# Side-chain substitutions in a nanobody against TusB

The target was the sulfur relay protein TusB from Gammaproteobacteria.

Target sequence: MLHIISISSGHEVLFERIARGDVLLFIESAVLCLHKNSQAAQAILANNQQFEFHALQADLLARGLTADKIISGINIVDYQGFVTLTLTHKVIKTWS

Starting nanobody, numbered sequentially along the chain: EVQLVESGGGLVQPGGSLRLSCAASGFTSSYLMLSWVRQAPGKGLEWVATIDSRESPEDYVDSVKGRFTISRDNAKKSLYLQMNSLRAEDTAVYYCAKFDFSGDTRNYRGQGTLVTVSS

Predicted structure:
């Protein structure tokens, strides 16, 4: 299942409600949660083994978040990767 | 309900041009990412181009850069793909695809329009 994440908080509740092996894609301002110094980063890192984490490159670049500023284990996807994810998953939920 | 209808495909010689259209209905959001994807006979889906309603520039797969132009007309709720300098390898069914950042996100595609580039 693909989860599109545009929420900036409440990720721990979200992680309790989704299945192991689910794919999460951070978009818009939610990509700020991936910053090494963010409060949300600890919850995300604690769940890195359970889920696949992605972030939209366009939203990272718009916010000045280079790969060295975000936590490890995040797959950065361009528009091609984003479209591919949305076309290859039959079940998609947006968290906004 | 969102519906996407592709048109403008046909048979064209190498070096020729076609303009594909995608008429969209049921859109309720100003936050749209619109794409063209294509599927050559017996192959998987290939991303072609994306135009984003947010202030990001449009982008293309390398094989079509400089030959194809994606555009949109918000008043007509339409997406376009101008295809110039067509090659045999551009032969495919072309689909428009939509991602809506507001509300319940779904993977929308139309029925497609066939482009055949042949002598």
């Amino acid at each position: 299942m693909l989860h599109i994440i545009s929420i900036s908080s409440g990720h721990e509740v979200l992680f309790e409600r989704i299945a192991r092996g689910d794919v999460l894609l951070f978009i818009e301002s939610a990509v700020l949660c991936l910053h090494k110094n963010s409060q949300a980063a600890q919850a995300i890192l604690a769940n890195n083994q359970q889920f696949e984490f992605h972030a939209l490159q366009a939203d990272l670049l718009a916010r000045g978040l280079t790969a060295d500023k975000i936590i490890s284990g995040i797959n950065i996807v361009d528009y091609q990767g984003f479209v591919t994810l949305t076309l290859t998953h039959k079940v998609i939920k947006t968290w906004s | 309900e969102v519906q996407l209808v592709e048109s403008g495909g046909g048979l064209v010689q190498p070096g020729g041009s076609l303009r594909l259209s995608c008429a969209a209905s049921g859109f309720t959001s100003s936050y749209l990412m619109l794409s063209w994807v294509r599927q050559a006979p017996g192959k998987g889906l290939e991303w072609v181009a994306t135009i984003d309603s947010r202030e990001s520039p449009e982008d293309y797969v390398d094989s079509v850069k400089g030959r194809f132009t994606i555009s949109r007309d918000n008043a007509k709720k339409s997406l376009y793909l101008q295809m110039n300098s067509l090659r045999a390898e551009d032969t495919a069914v072309y689909y428009c695809a939509k991602f809506d950042f507001s509300g319940d996100t779904r993977n929308y595609r139309g029925q497609g329009t066939l482009v055949t580039v042949s002598s």

All structures and binding effects here are computed estimates that would need confirming by experiment.

## Trial 1: D52E

The D52E variant was predicted to perform far worse than the starting design, the first baseline. In CDR2, binder D52 had packed against target Y79 and hydrogen-bonded to it, whereas the variant had no reliable binding pose. Glutamate keeps the charge, so its extra methylene may have misplaced the carboxylate.

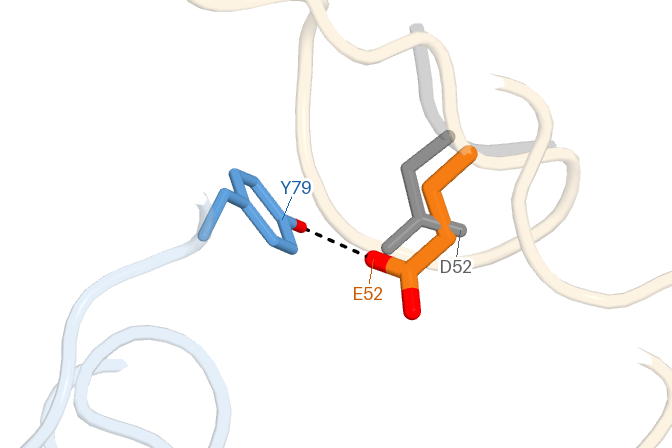
D52E beside target Y79, with the old side chain gray, the new one orange and the target blue. Dashes in these pictures mark polar contacts in a single prediction; some don't hold up in repeat predictions, and the text doesn't count them.

## Trial 2: R54Y/T105S/N107M

R54Y/T105S/N107M left the nanobody a weaker predicted binder. Its R54 in CDR2 had formed a salt bridge with target D59, while in CDR3, T105 had rested on target I92 and T94, and N107 on target T86 and L87. The new complex was uncertain, though losing the charge pair plausibly contributed.

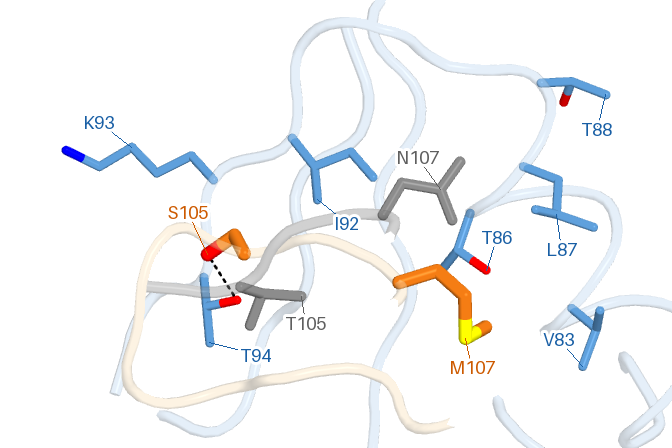
T105S and N107M near target T86, L87, I92 and T94.

## Trial 3: S35Y/T50W/F99Y

With S35Y/T50W/F99Y in place, the binder was predicted to fall far below the baseline. S35 in CDR1 had grazed target V83, T50 in CDR2 had met target Y79, and F99 in CDR3 had lain against target I4, F82 and T86. No convincing pose emerged, perhaps because the larger side chains crowded this mostly nonpolar surface.

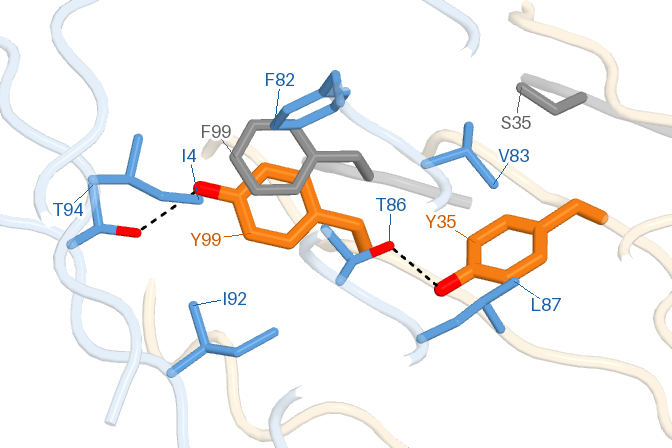
F99Y and S35Y near target I4, F82, V83 and T86.

## Trial 4: D52V/S56F/N107E

The D52V/S56F/N107E variant performed far worse than the baseline in prediction and could not be placed reliably. Binder D52 and S56 in CDR2 had both hydrogen-bonded to target Y79, which valine and phenylalanine side chains cannot do. Glutamate also added a charge where N107 had touched target T86 and L87.

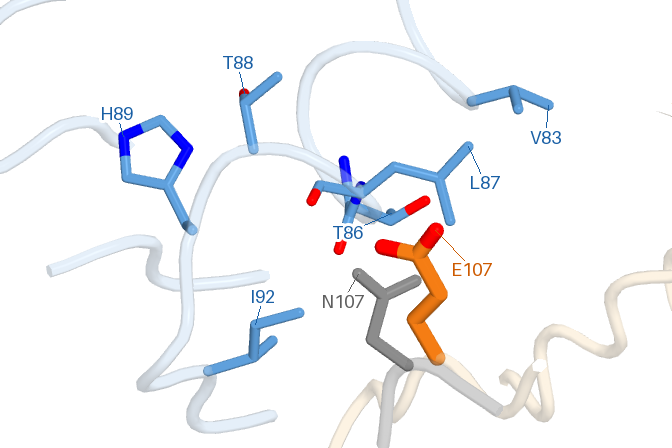
N107E laid onto the baseline pose, near target T86 and L87.

## Trial 5: D52Y

D52Y made the nanobody a far stronger predicted binder and was carried into the baseline. Where aspartate had contacted only target Y79, tyrosine packed against target L56, A58, D59 and Y79 and hydrogen-bonded to that D59.

Binder S56 switched its hydrogen bond from target Y79 to the target A58 backbone, while binder W47 and the backbone of binder P57 engaged Y79. This broader contact apparently outweighed the loss of binder R54's salt bridge.

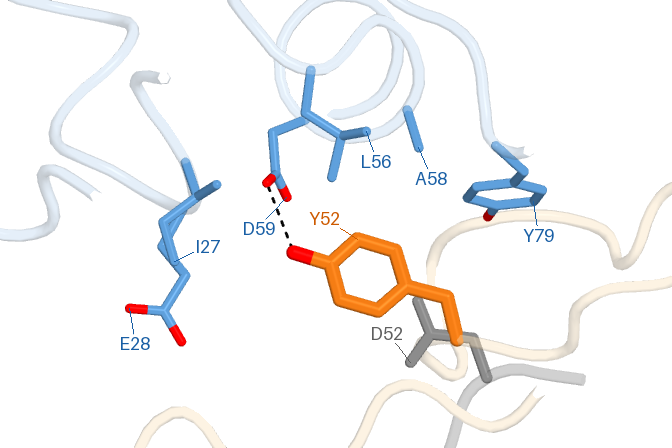
D52Y among target L56, A58, D59 and Y79.

## Trial 6: Y52N/F101Y/N107H

With Y52N/F101Y/N107H, the binder was predicted to underperform the baseline by a wide margin, and its placement was doubtful. Asparagine probably could not cover the surface that Y52 had. Tyrosine added a hydroxyl where F101 in CDR3 had met nonpolar target I4, I27 and F82, and histidine replaced a hydrogen-bond partner of target T86.

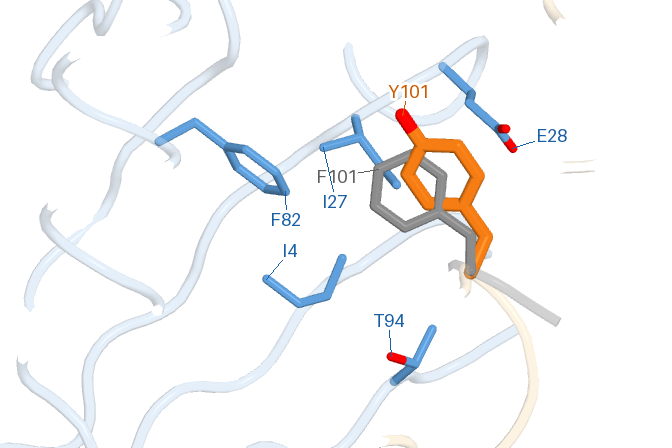
F101Y near target I4, I27, E28 and F82.

## Trial 7: S56V/T105I/N107I

The S56V/T105I/N107I variant was computed to perform far worse than the baseline, without a dependable pose. Binder S56 and N107 had hydrogen-bonded to the target's A58 backbone and T86, respectively, and binder T105 had touched target I92. The branched hydrocarbon replacements could not supply those bonds, a possible cause of the decline.

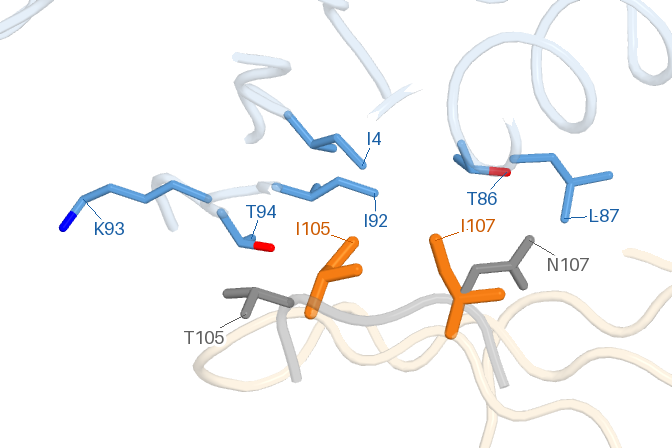
T105I and N107I near target T86 and I92.

## Trial 8: Y31K/T50L/E55Y

Y31K/T50L/E55Y left a far weaker predicted binder of uncertain orientation. Y31 in CDR1 had lacked a steady partner, T50 had packed against target Y79, and E55 in CDR2 had only brushed target A62. Leucine may have fitted poorly beside Y79, but its effect was not isolated.

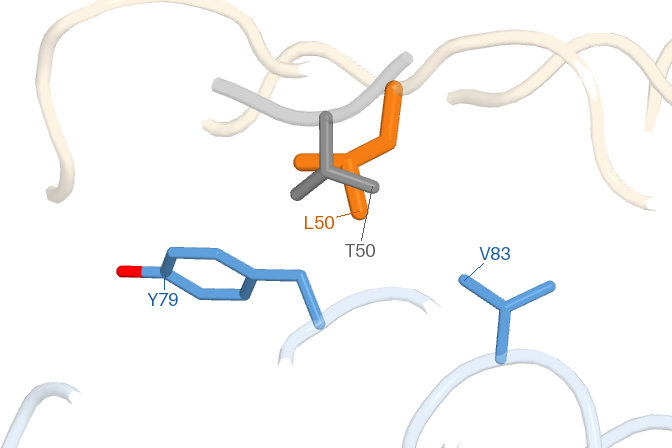
T50L beside target Y79 and V83.

## Trial 9: S35R/Y52P/E58R

With S35R/Y52P/E58R in place, predicted binding fell far below the baseline, and no trustworthy complex emerged. Binder S35 and E58 (CDR2) had only skimmed target V83 and Y79, respectively. Long, charged arginines may have been hard to accommodate there, while proline removed the broadly packed Y52 ring and could have distorted CDR2.

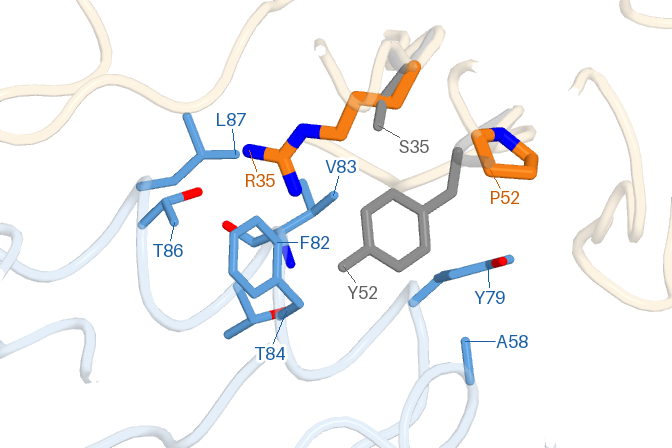
Y52P and S35R laid onto the baseline pose, near target A58, Y79 and V83.

## Trial 10: E55Y

The E55Y variant was predicted to perform on par with the baseline and was not kept. Like glutamate, tyrosine made only glancing contact with target A62, suggesting that this position mattered little in this pose. Binder N107 gained a hydrogen bond to the target T86 backbone, without evident benefit.

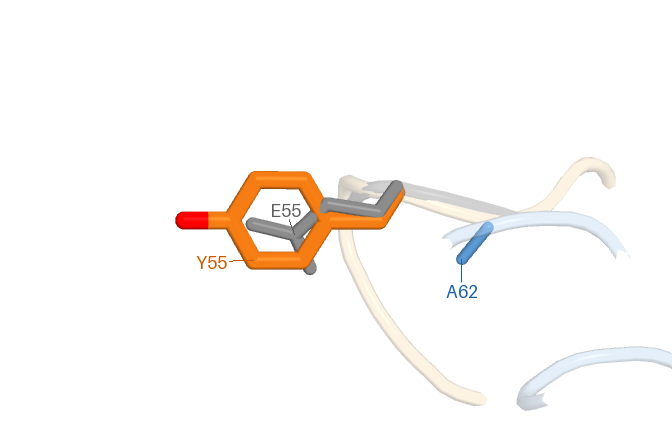
E55Y beside target A62.

## Trial 11: E55Y/F101K/R106Y

E55Y/F101K/R106Y yielded a stronger predicted binder, which became the baseline. Binder position 101 traded packing against target I4, I27 and F82 for packing and a salt bridge with target E28. Y55 still only grazed target A62, CDR3 position 106 remained without a steady partner, and binder F99 lost touch with target T86.

The new charge pair offered a plausible explanation, particularly as E55Y alone had been neutral, but F101K was never separated from R106Y.

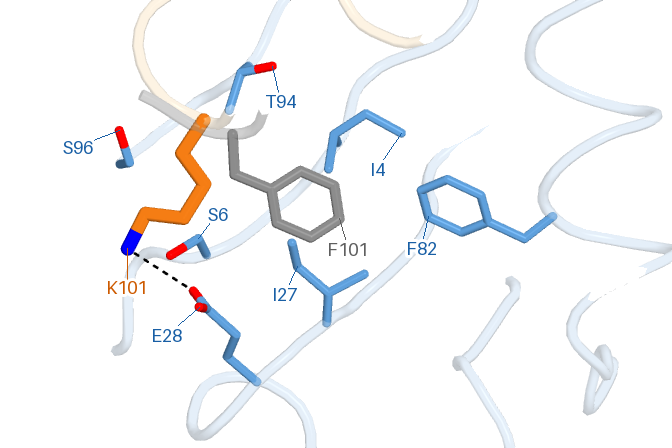
F101K among target I4, I27, E28 and F82.

## Trial 12: S35Y/D59S/F99S

With S35Y/D59S/F99S, the binder was predicted to underperform the baseline severely and had no well-defined pose. Serines replaced the binder's own D59 in CDR2, which had leaned on target Y79, and F99, which had covered target I4, I27 and F82. That probably sacrificed packing, while Y35 may have crowded target V83.

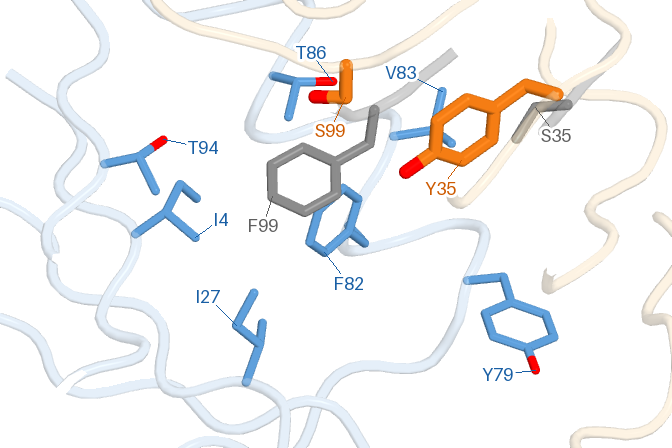
F99S and S35Y laid onto the baseline pose, near target I4, I27, F82 and V83.

## Trial 13: D59F/T105Q/Y106V

The D59F/T105Q/Y106V variant performed far worse than the baseline in prediction. Binder D59 had packed against target Y79, but T105 had scarcely reached target I92 and T94, and Y106 had made no lasting contact. With the new pose unresolved, these contacts did not explain so large a loss.

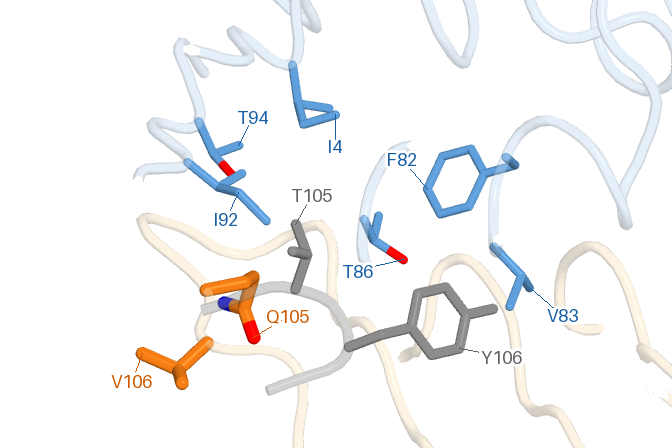
T105Q and Y106V laid onto the baseline pose, near target I92 and T94.

## Trial 14: Y52F/F99Y/Y106L

Y52F/F99Y/Y106L left the nanobody a far weaker predicted binder. F52 kept target Y79 but lost target L56, A58 and D59, including the hydrogen bond, and binder W47 and P57 lost their interactions with Y79. Y99 exchanged contact with target I27 for a hydrogen bond to target T94, while L106 had no steady partner. The Y52 hydroxyl may have anchored CDR2, although it was not removed alone.

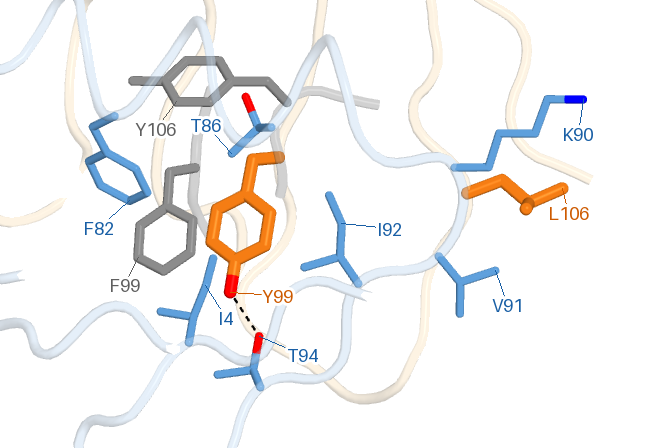
F99Y and Y106L near target I4, F82, I92 and T94.

## Trial 15: L32R/M33L/T50I

With L32R/M33L/T50I in place, the binder fell far short of the baseline in prediction. In CDR1, R32 turned a faint contact with target E28 into a salt bridge, but L33 kept only target F82 where methionine had also reached target Y79. I50 still met Y79.

Among other rearrangements, binder Y52 lost target A58, binder F99 moved from target F82 to T94, and binder P57 lost its backbone hydrogen bond. The added salt bridge apparently could not offset the disturbed packing.

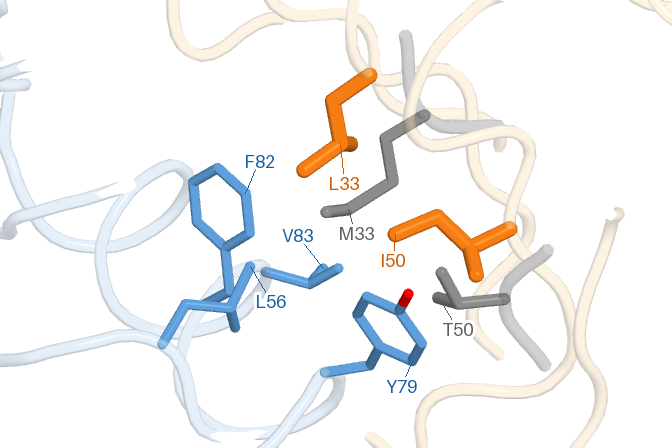
M33L and T50I near target Y79 and F82.

## Trial 16: Y31F/Y52D/Y106N

The Y31F/Y52D/Y106N variant was predicted to perform better than the baseline and replaced it. The pose shifted, and position 31, previously unengaged, packed against target I27 and E28. D52 gave up tyrosine's wider contacts to pack and hydrogen-bond with target Y79 alone, and N106 lightly touched target I92 and T94.

Binder P57 lost its hydrogen bond, but R54 regained its salt bridge to target D59, while Y55 hydrogen-bonded to that residue and packed against target A58. These neighbors seemed to take over the role of Y52, which could explain why aspartate suited this combination although tyrosine had been favored earlier.

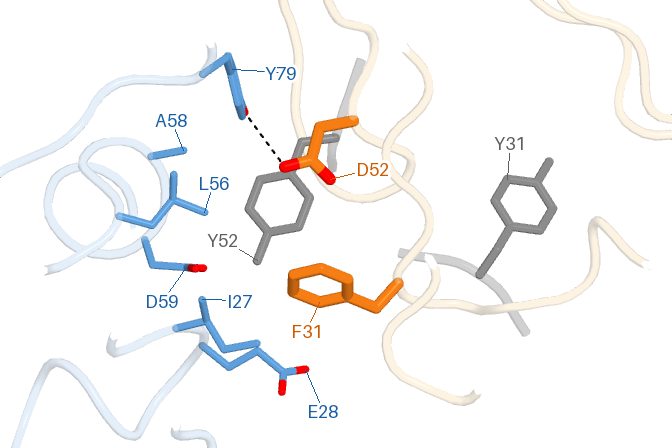
Y52D and Y31F near target I27, E28, D59 and Y79.

## Trial 17: M33I/S35I/D59L

M33I/S35I/D59L produced a far weaker predicted binder. Binder I33 kept target Y79 and F82, binder L59 kept Y79, and I35 packed against target F82 and V83, which serine had hardly reached. Framework V37 also gained target V83, while binder Y55 lost a hydrogen bond to target R63. The contacts did not account for the size of the drop, but more hydrophobic contact was evidently no guarantee of improvement.

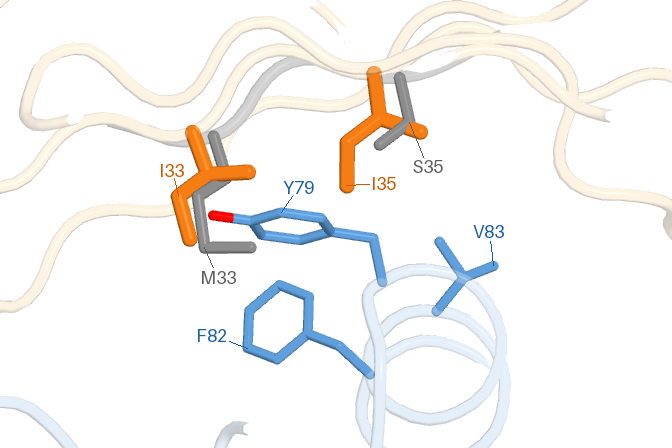
M33I and S35I near target Y79, F82 and V83.

## Trial 18: R54K

With R54K in place, the binder was predicted to underperform the baseline. Lysine preserved the salt bridge with target D59 and added packing against target E28. Charge alone therefore seemed insufficient, and arginine's flat guanidinium group may have offered better pairing geometry.

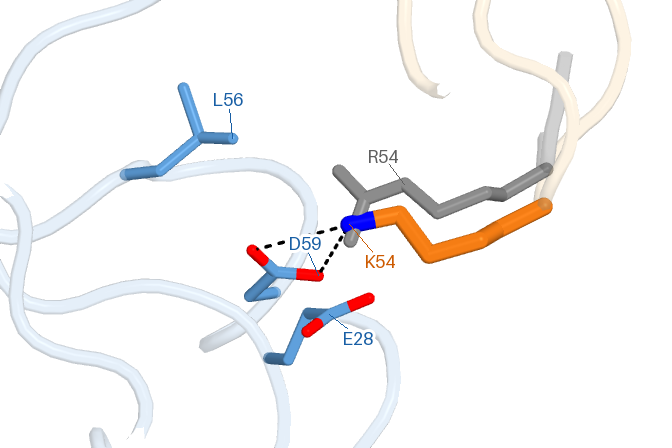
R54K near target E28, L56 and D59.

## What the predictions favor

The best design came from trial 16 and was predicted to bind far better than the start. It carried Y31F/E55Y/F101K/R106N, with position 52 back at aspartate.

Final sequence: EVQLVESGGGLVQPGGSLRLSCAASGFTSSFLMLSWVRQAPGKGLEWVATIDSRYSPEDYVDSVKGRFTISRDNAKKSLYLQMNSLRAEDTAVYYCAKFDKSGDTNNYRGQGTLVTVSS

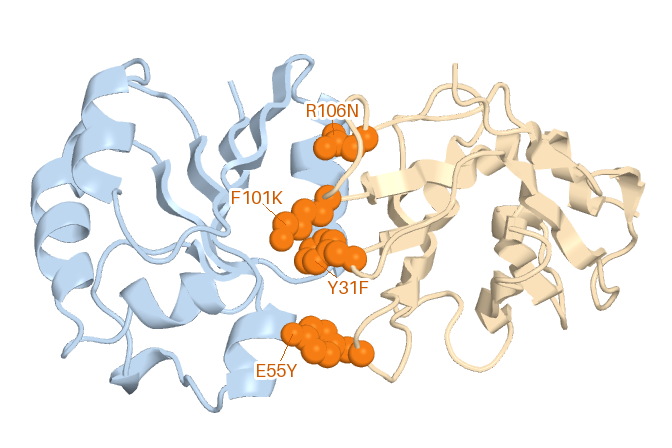
The final complex, with the target pale blue, the binder pale orange and side chains that differ from the start as orange spheres.

The predictions favor a binder that surrounds target Y79 with M33, W47, T50, D52 and its own D59. The nearby nonpolar surface suits hydrophobic side chains: F99 against target I4 and F82, F31 against target I27, and framework W47 and V37 against target V83 and L87, respectively.

Polar partners complete the interface. Lysine at 101 pairs with target E28 and hydrogen-bonds to target S6, and N107 bonds to the target T86 backbone. Target D59 is best served by arginine at 54 with tyrosine at 55, or in the earlier pose by tyrosine at 52.

The predictions disfavor even the conservative D52E and R54K. Bulkier residues at 35 or 50 and replacements of M33, F99 or N107 also look best avoided, although these were tried only in combinations.